# Substitutions in a minibinder against a PadR-like transcriptional regulator

The target was a bacterial transcriptional regulator of the PadR-like family.

Target sequence: MKGFGRGLGMGKGMGFAPGFWLRAFVLFALSKKELHGYELLNMMEKYFPEFSFYKGPSGMGTGYRILRMLEMEGLIGSRWETGEGPAKRVYFLTPLGERVKNEIIEYIKDMRDRIEKFLEFAEGKEV

Starting binder sequence: NKIIRQIIKKIDTFLDEGSSSEILYQVYQLLNDLLNGPSKGLREMIDLADQVADNMDEFLKTKDEKFKKKARKLLKKLKKKAQ

Modelled complex:
């Protein structure tokens, strides 16, 4: 994961696909503890309101689609948790999700290095 | 430049303090403010740096000198804008 472009190219330029950051947020949140789906969706809406969690044609919000996609990719898993009241879905990070999380850390390190070099260039340190 | 230093500092915090989702969000927020803020000149310089990196990667992959030449031209343009 060491190409010049990959560290800067997590999206075109420094714009970054906002969906990338929301997906990464979910992986890092679940790396700390398992979360009920409602808790996780509330966190996603709180921190990423710009995603507009309006329901699509199927009636599902954007946040739930992100979780479904991550589960289909095998990065997160879920199970039903029963107790008093309705069953609740609990999400957790899979071993594959843990590996992808670590790859995201490497991308962020590369991004930090490129930003630092840009700052050094902008301040004339290479002149 | 102040915002760029804040971004670097926040990334270092993220890497040093266990990579929490809250700090990741703070990094994202600072990057979003930089890219959507009023300083379009800074955004253009960042886009040029990304283009330099992409052309260097293509040169290393293909050994085609046109990519190396393009990367050098873009780098000169970036240096001029940084002044």
């Amino acid at each position: 994961m060491k190409g010049f472009g990959r560290g800067l190219g997590m999206g075109k330029g420094m714009g970054f696909a906002p969906g990338f950051w929301l997906r990464a947020f979910v992986l890092f949140a679940l790396s700390k503890k398992e979360l009920h789906g409602y808790e996780l969706l509330n966190m996603m809406e709180k921190y990423f309101p710009e995603f507009s969690f309006y329901k699509g044609p199927s009636g599902m919000g954007t946040g739930y689609r992100i979780l479904r996609m991550l589960e289909m990719e095998g990065l997160i898993g879920s199970r039903w948790e029963t107790g008093e009241g309705p069953a609740k879905r609990v999400y957790f990070l899979t071993p594959l999700g843990e590996r992808v999380k670590n790859e995201i850390i490497e991308y962020i390190k590369d991004m930090r290095d490129r930003i630092e070099k840009f700052l050094e260039f902008a301040e004339g340190k290479e002149v | 430049n102040k915002i760029i230093r804040q971004i670097i500092k926040k990334i270092d915090t993220f890497l040093d303090e266990g990579s929490s989702s809250e700090i990741l969000y703070q990094v994202y927020q600072l990057l979003n403010d930089l890219l959507n803020g009023p300083s379009k000149g800074l955004r253009e310089m960042i886009d040029l740096a990304d283009q330099v990196a992409d052309n260097m990667d293509e040169f290393l992959k293909t050994k085609d000198e046109k990519f190396k030449k393009k990367a050098r031209k873009l780098l000169k343009k970036l240096k001029k804008k940084a002044q």

All structures and binding outcomes here were predicted by a model, and experiments might show otherwise.

## 1. Y25R

Y25R, in the binder's second helix, gave a better predicted binder and became the running best. The tyrosine had rested against target F25, Y47 and F48. Arginine gave up F25 but kept the other contacts, adding a hydrogen bond to the Y47 backbone and a salt bridge to target E50. Its long stem and charged tip probably suited this aromatic patch with an acidic edge. The pose also shifted, bringing the third helix against target R114 and parting binder V27 from target W21, so the gain may not have been purely local.

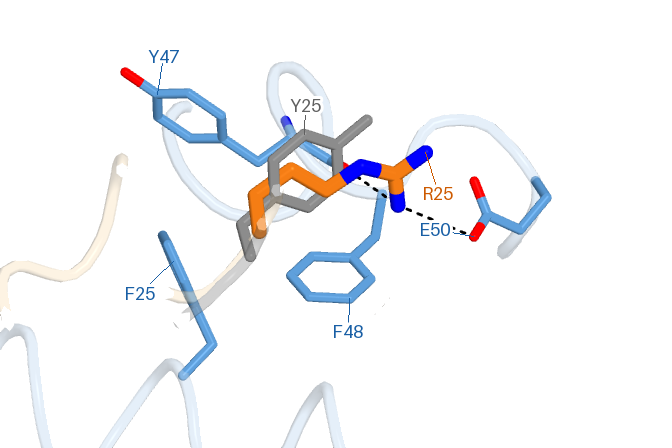
Y25R with target F25, Y47, F48 and E50, showing the old side chain in gray, the new one in orange and target residues in blue. Only one of the repeated predictions is pictured each time, with dashes for its possible hydrogen bonds; the text goes by what most predictions agree on, which may be fewer bonds.

## 2. L34F/L42V

Adding L34F/L42V produced a better predicted binder, and both substitutions were carried forward. In the second helix, L34 had grazed target I115, whereas F34 grazed target F118. In the third, L42 had packed against F118, but the shorter valine made no stable target contact. Binder V27 regained target W21, while binder D50 lost a salt bridge to target K117. These contacts did not explain the gain, and this variant alone could not assign it to either substitution.

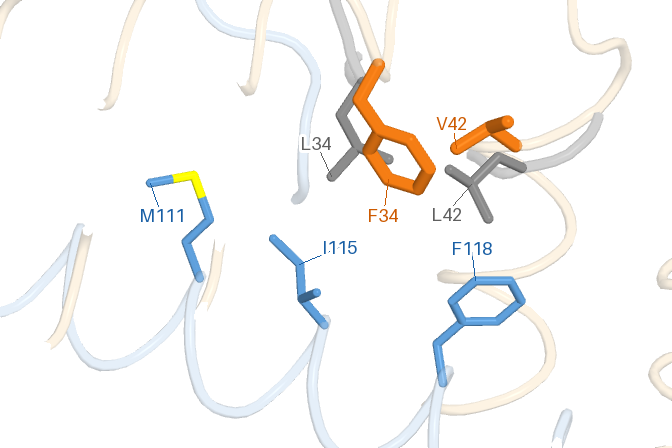
L34F/L42V with target M111, I115 and F118.

## 3. L75F

With L75F in the fourth helix, the design was a better predicted binder and became the running best. Both side chains lay against target F121, E126 and V127, but the broader ring may have fitted this surface more closely, particularly beside the aromatic F121. Binder D50 and D54 also gained salt bridges to target K117, although binder R72 lost a hydrogen bond to the V127 backbone and binder L78 left target F118.

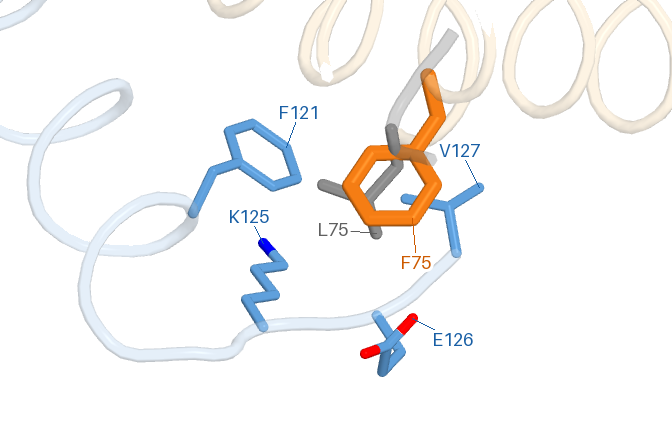
L75F with target F121, K125, E126 and V127.

## 4. V52Y

V52Y, in the third helix, made a far poorer predicted binder and was discarded. Valine had packed against target F121, whereas tyrosine found no lasting partner on the target. Binder A49 also lost F121, and binder I46 lost target R114. The large, polar-tipped ring probably could not occupy the space that valine had filled.

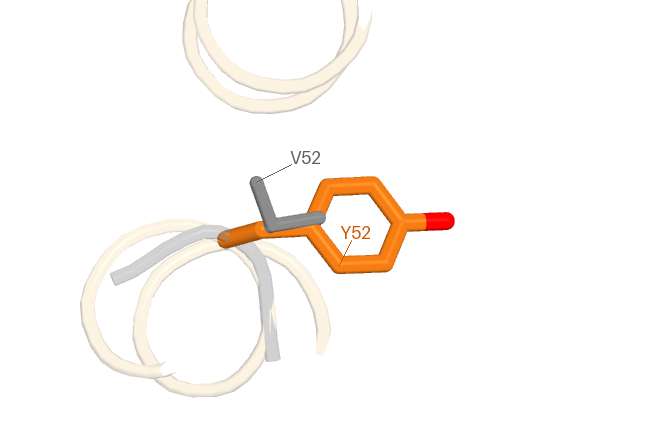
V52Y, with the old binder laid onto the new pose and no target residue close enough to be drawn.

## 5. V42L

Restoring leucine through V42L yielded a much poorer predicted binder, so valine stayed. V42 had made no stable target contact, yet the variant could not be placed on the target with confidence. Interface contacts therefore offered no explanation, although the smaller residue may have helped the binder's own helices fit together.

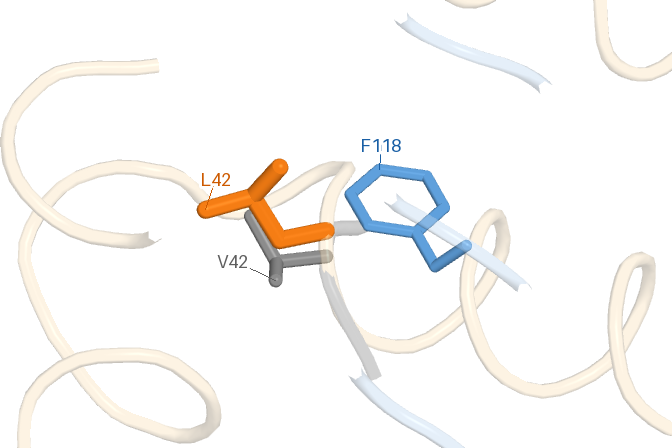
V42L with target F118, the variant laid onto the earlier design's pose.

## 6. F34L

The reversion F34L was a far poorer predicted binder and was not retained. F34 had only brushed target F118, but with leucine no reliable binding arrangement emerged. The ring may have mattered chiefly for packing within the binder. Together with the preceding variant, this indicated that the running best depended on both F34 and V42.

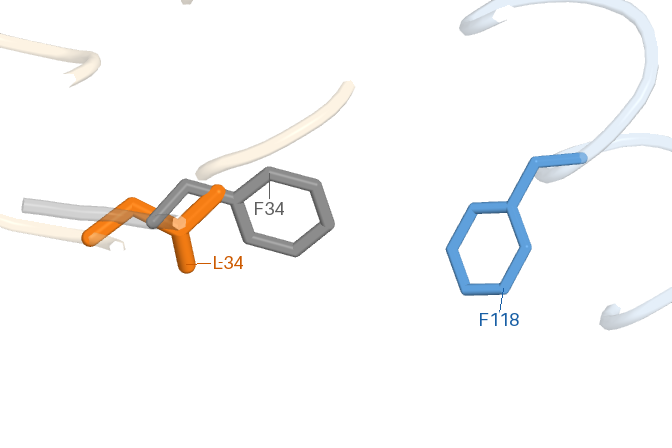
F34L with target F118.

## 7. R25L

R25L left the design a much poorer predicted binder, and arginine was kept. Leucine still lay against target Y47 and F48, but its side chain could form neither the hydrogen bond to the Y47 backbone nor the salt bridge to target E50. Other contacts disappeared too, including binder E22 with Y47. Hydrophobic contact alone seemed unable to replace arginine's polar interactions.

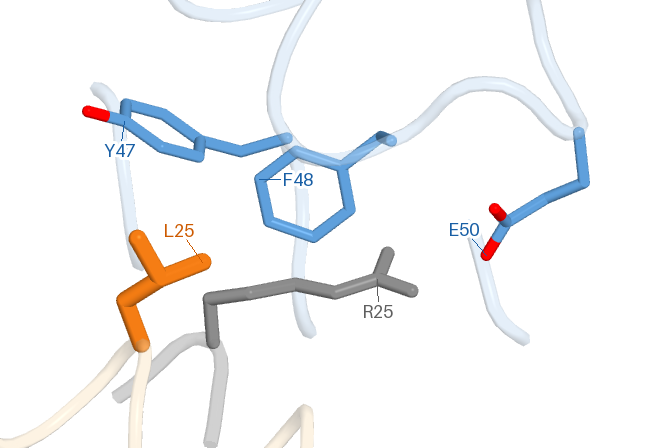
R25L with target Y47, F48 and E50.

## 8. M45L

M45L, in the third helix, resulted in a far poorer predicted binder and was set aside. Methionine had packed against target F118, while leucine held no steady contact, and the salt bridges from binder D50 and D54 to target K117 were lost. Although both residues are hydrophobic, the flexible, unbranched methionine may have reached the ring in a way leucine could not.

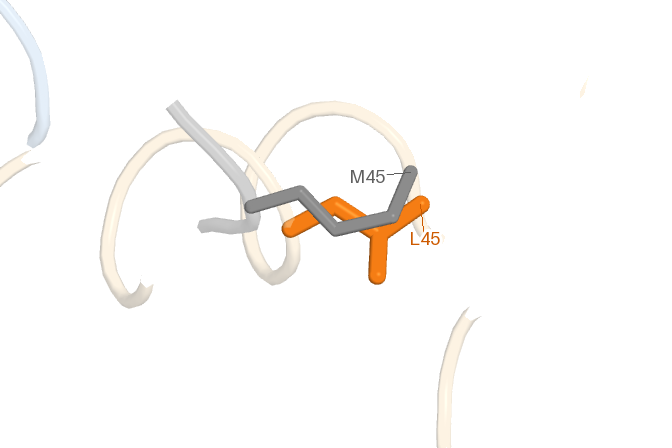
M45L, with the old binder laid onto the new pose and no target residue near enough to show.

## 9. I46F

The third-helix variant I46F was a poorer predicted binder and did not replace the running best. Isoleucine had touched target M14, R114 and F118; phenylalanine kept F118 but exchanged the others for target I115. Binder D54 and D57 gained salt bridges to R114, while binder R25 lost its bridge to target E50 and binder L35 lost M14. The bulkier ring apparently redistributed contacts at a net cost.

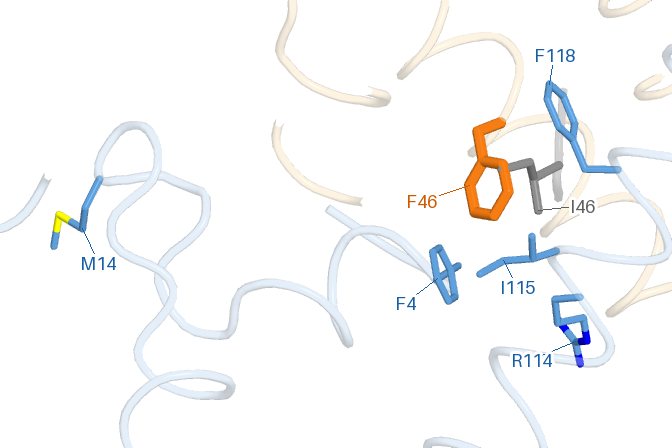
I46F with target F4, M14, R114, I115 and F118.

## 10. R25Y/V42L

The double reversion R25Y/V42L gave a far poorer predicted binder, and neither substitution was kept. Tyrosine recovered target F25 but lacked arginine's bonds to target E50 and the Y47 backbone. L42, like valine, had no stable target contact, and nearby binder M45 lost target F118. Since V42L alone had already been very costly, the share due to R25Y was uncertain.

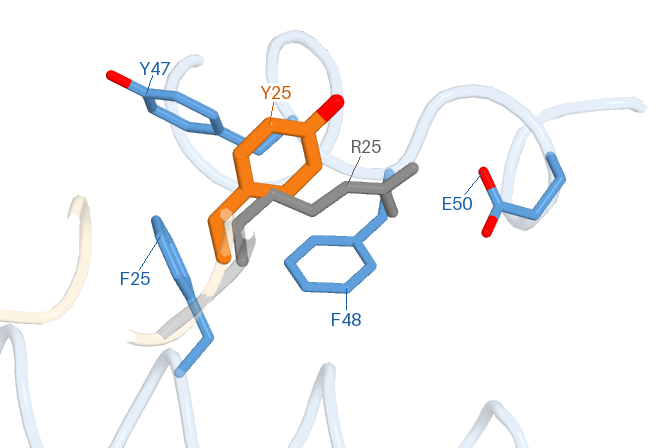
R25Y with target F25, Y47, F48 and E50.

## 11. N1S

N1S, at the binder's amino terminus, produced a better predicted binder and was carried into the running best. Asparagine had packed against target L119, whereas the smaller serine only skimmed target L119 and E123. No contacts changed elsewhere, and this lighter touch did not account for the improvement.

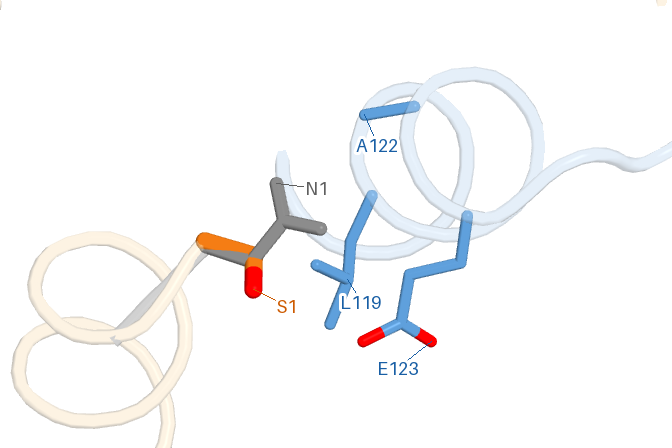
N1S with target L119, A122 and E123.

## 12. F14H

With F14H in the first helix, the design was a much poorer predicted binder, so phenylalanine remained. F14 had lain against target F28 and I108, and the histidine variant could not be positioned reliably. A smaller, more polar ring was probably ill suited to this hydrophobic patch.

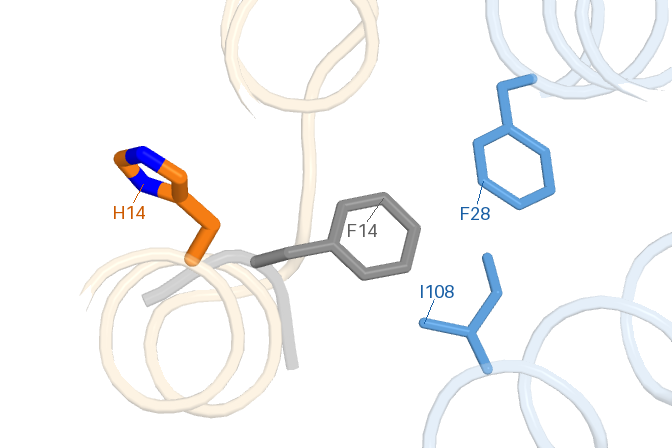
F14H with target F28 and I108.

## 13. V42L in the S1 background

V42L, now made alongside S1, again yielded a far poorer predicted binder and was rejected. Neither side chain contacted the target steadily, but the pose shifted. Binder L35 and R43 lost their packing against target M14, and binder I11 left target I108, although binder D57 gained a salt bridge to target R114. This supported an indirect role for position 42 in seating the helices.

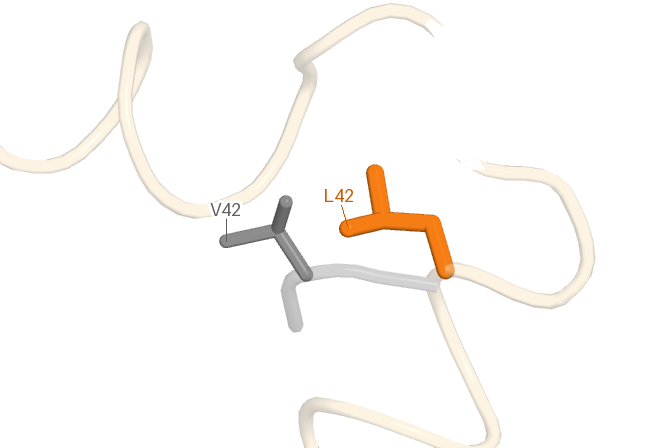
V42L, with the old binder laid onto the new pose and no target residue within drawing distance.

## 14. L15K

L15K, in the first helix, made a much poorer predicted binder and was dropped. Leucine had packed against target K109, presumably along its hydrocarbon stem, and the variant had no dependable placement. Lysine may have both weakened that packing and set like charges side by side.

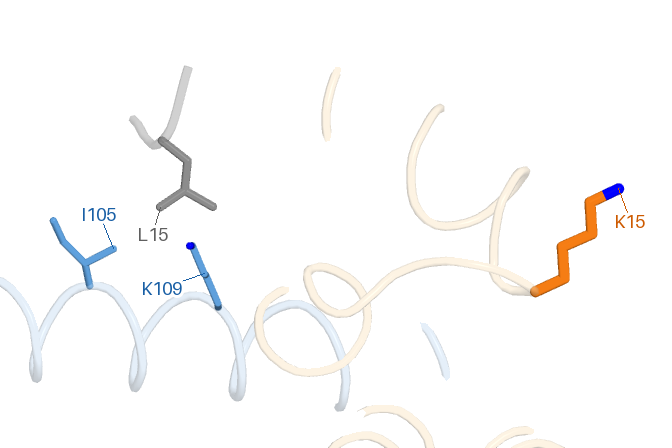
L15K with target I105 and K109, the variant laid onto the earlier design's pose.

## 15. R5M

The first-helix variant R5M was a far poorer predicted binder, leaving the running best unchanged. Arginine had lain against target L119 and formed a salt bridge with target E123; methionine kept neither interaction. The pose shifted, breaking the salt bridges from binder R25 to target E50 and from binder D50 to target R114. The charge pair at R5 may thus have helped orient the whole binder.

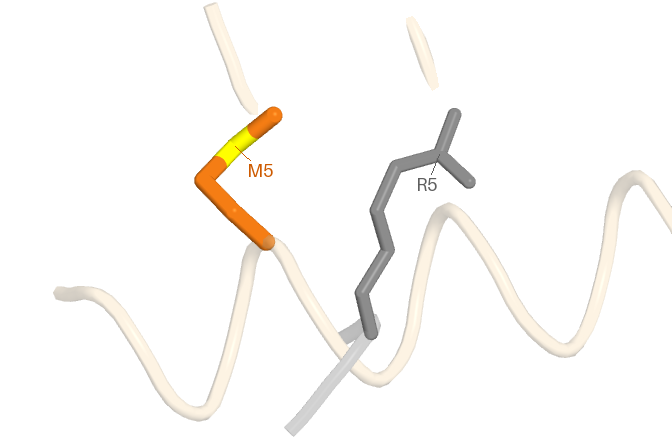
R5M, with the old binder laid onto the new pose and no target residue close enough to appear.

## 16. I7S

I7S, also in the first helix, gave a much poorer predicted binder and was not adopted. Isoleucine had only grazed target I115, yet with serine the binding arrangement became uncertain. So faint a contact hardly explained the loss; a small polar residue may instead have weakened the helix or the binder's core.

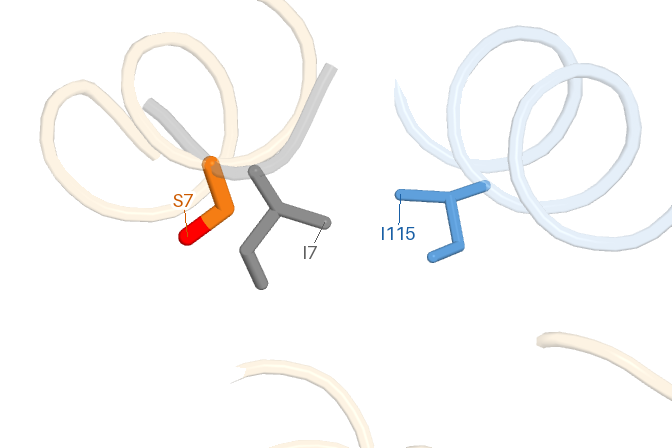
I7S with target I115.

## The final design and the target's preferences

The best design overall carried N1S/Y25R/L34F/L42V/L75F. It was a far better predicted binder than the starting design, and its interface was modelled with confidence.

Final binder sequence: SKIIRQIIKKIDTFLDEGSSSEILRQVYQLLNDFLNGPSKGVREMIDLADQVADNMDEFLKTKDEKFKKKARKLFKKLKKKAQ

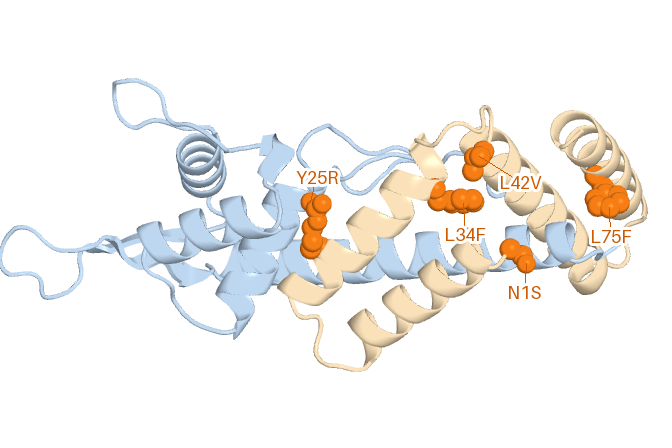
The whole final complex, with the target in pale blue, the binder in pale orange and side chains that differ from the start as orange spheres.

The predictions favored closely fitted hydrophobic side chains against the target's aromatic residues. Binder F14 met target F28, binder M45 and I46 met target F118, and binder V52 and F75 met target F121. Among the residues tried, phenylalanine was preferred at positions 14 and 75, a flexible chain at 45, and compact branched residues at 46 and 52. Binder L24, V27, Y28 and L31 covered target W21, although they were never varied.

Around these patches, the predictions favored complementary charges, with arginine at binder positions 5 and 25 facing target E123 and E50, respectively. Binder D12, D50 and D54 paired with the target's basic R112, R114 and K117, but their importance was not tested directly. Binder S1, I7, F34 and V42 were preferred despite little or no target contact.

The changes to avoid, on these predictions, were removing the charge at binder position 5 or 25, introducing polar or charged residues at 7, 14 or 15, and placing aromatic rings at 46 or 52. Even a seemingly conservative change to leucine at 34, 42 or 45 was strongly disfavored.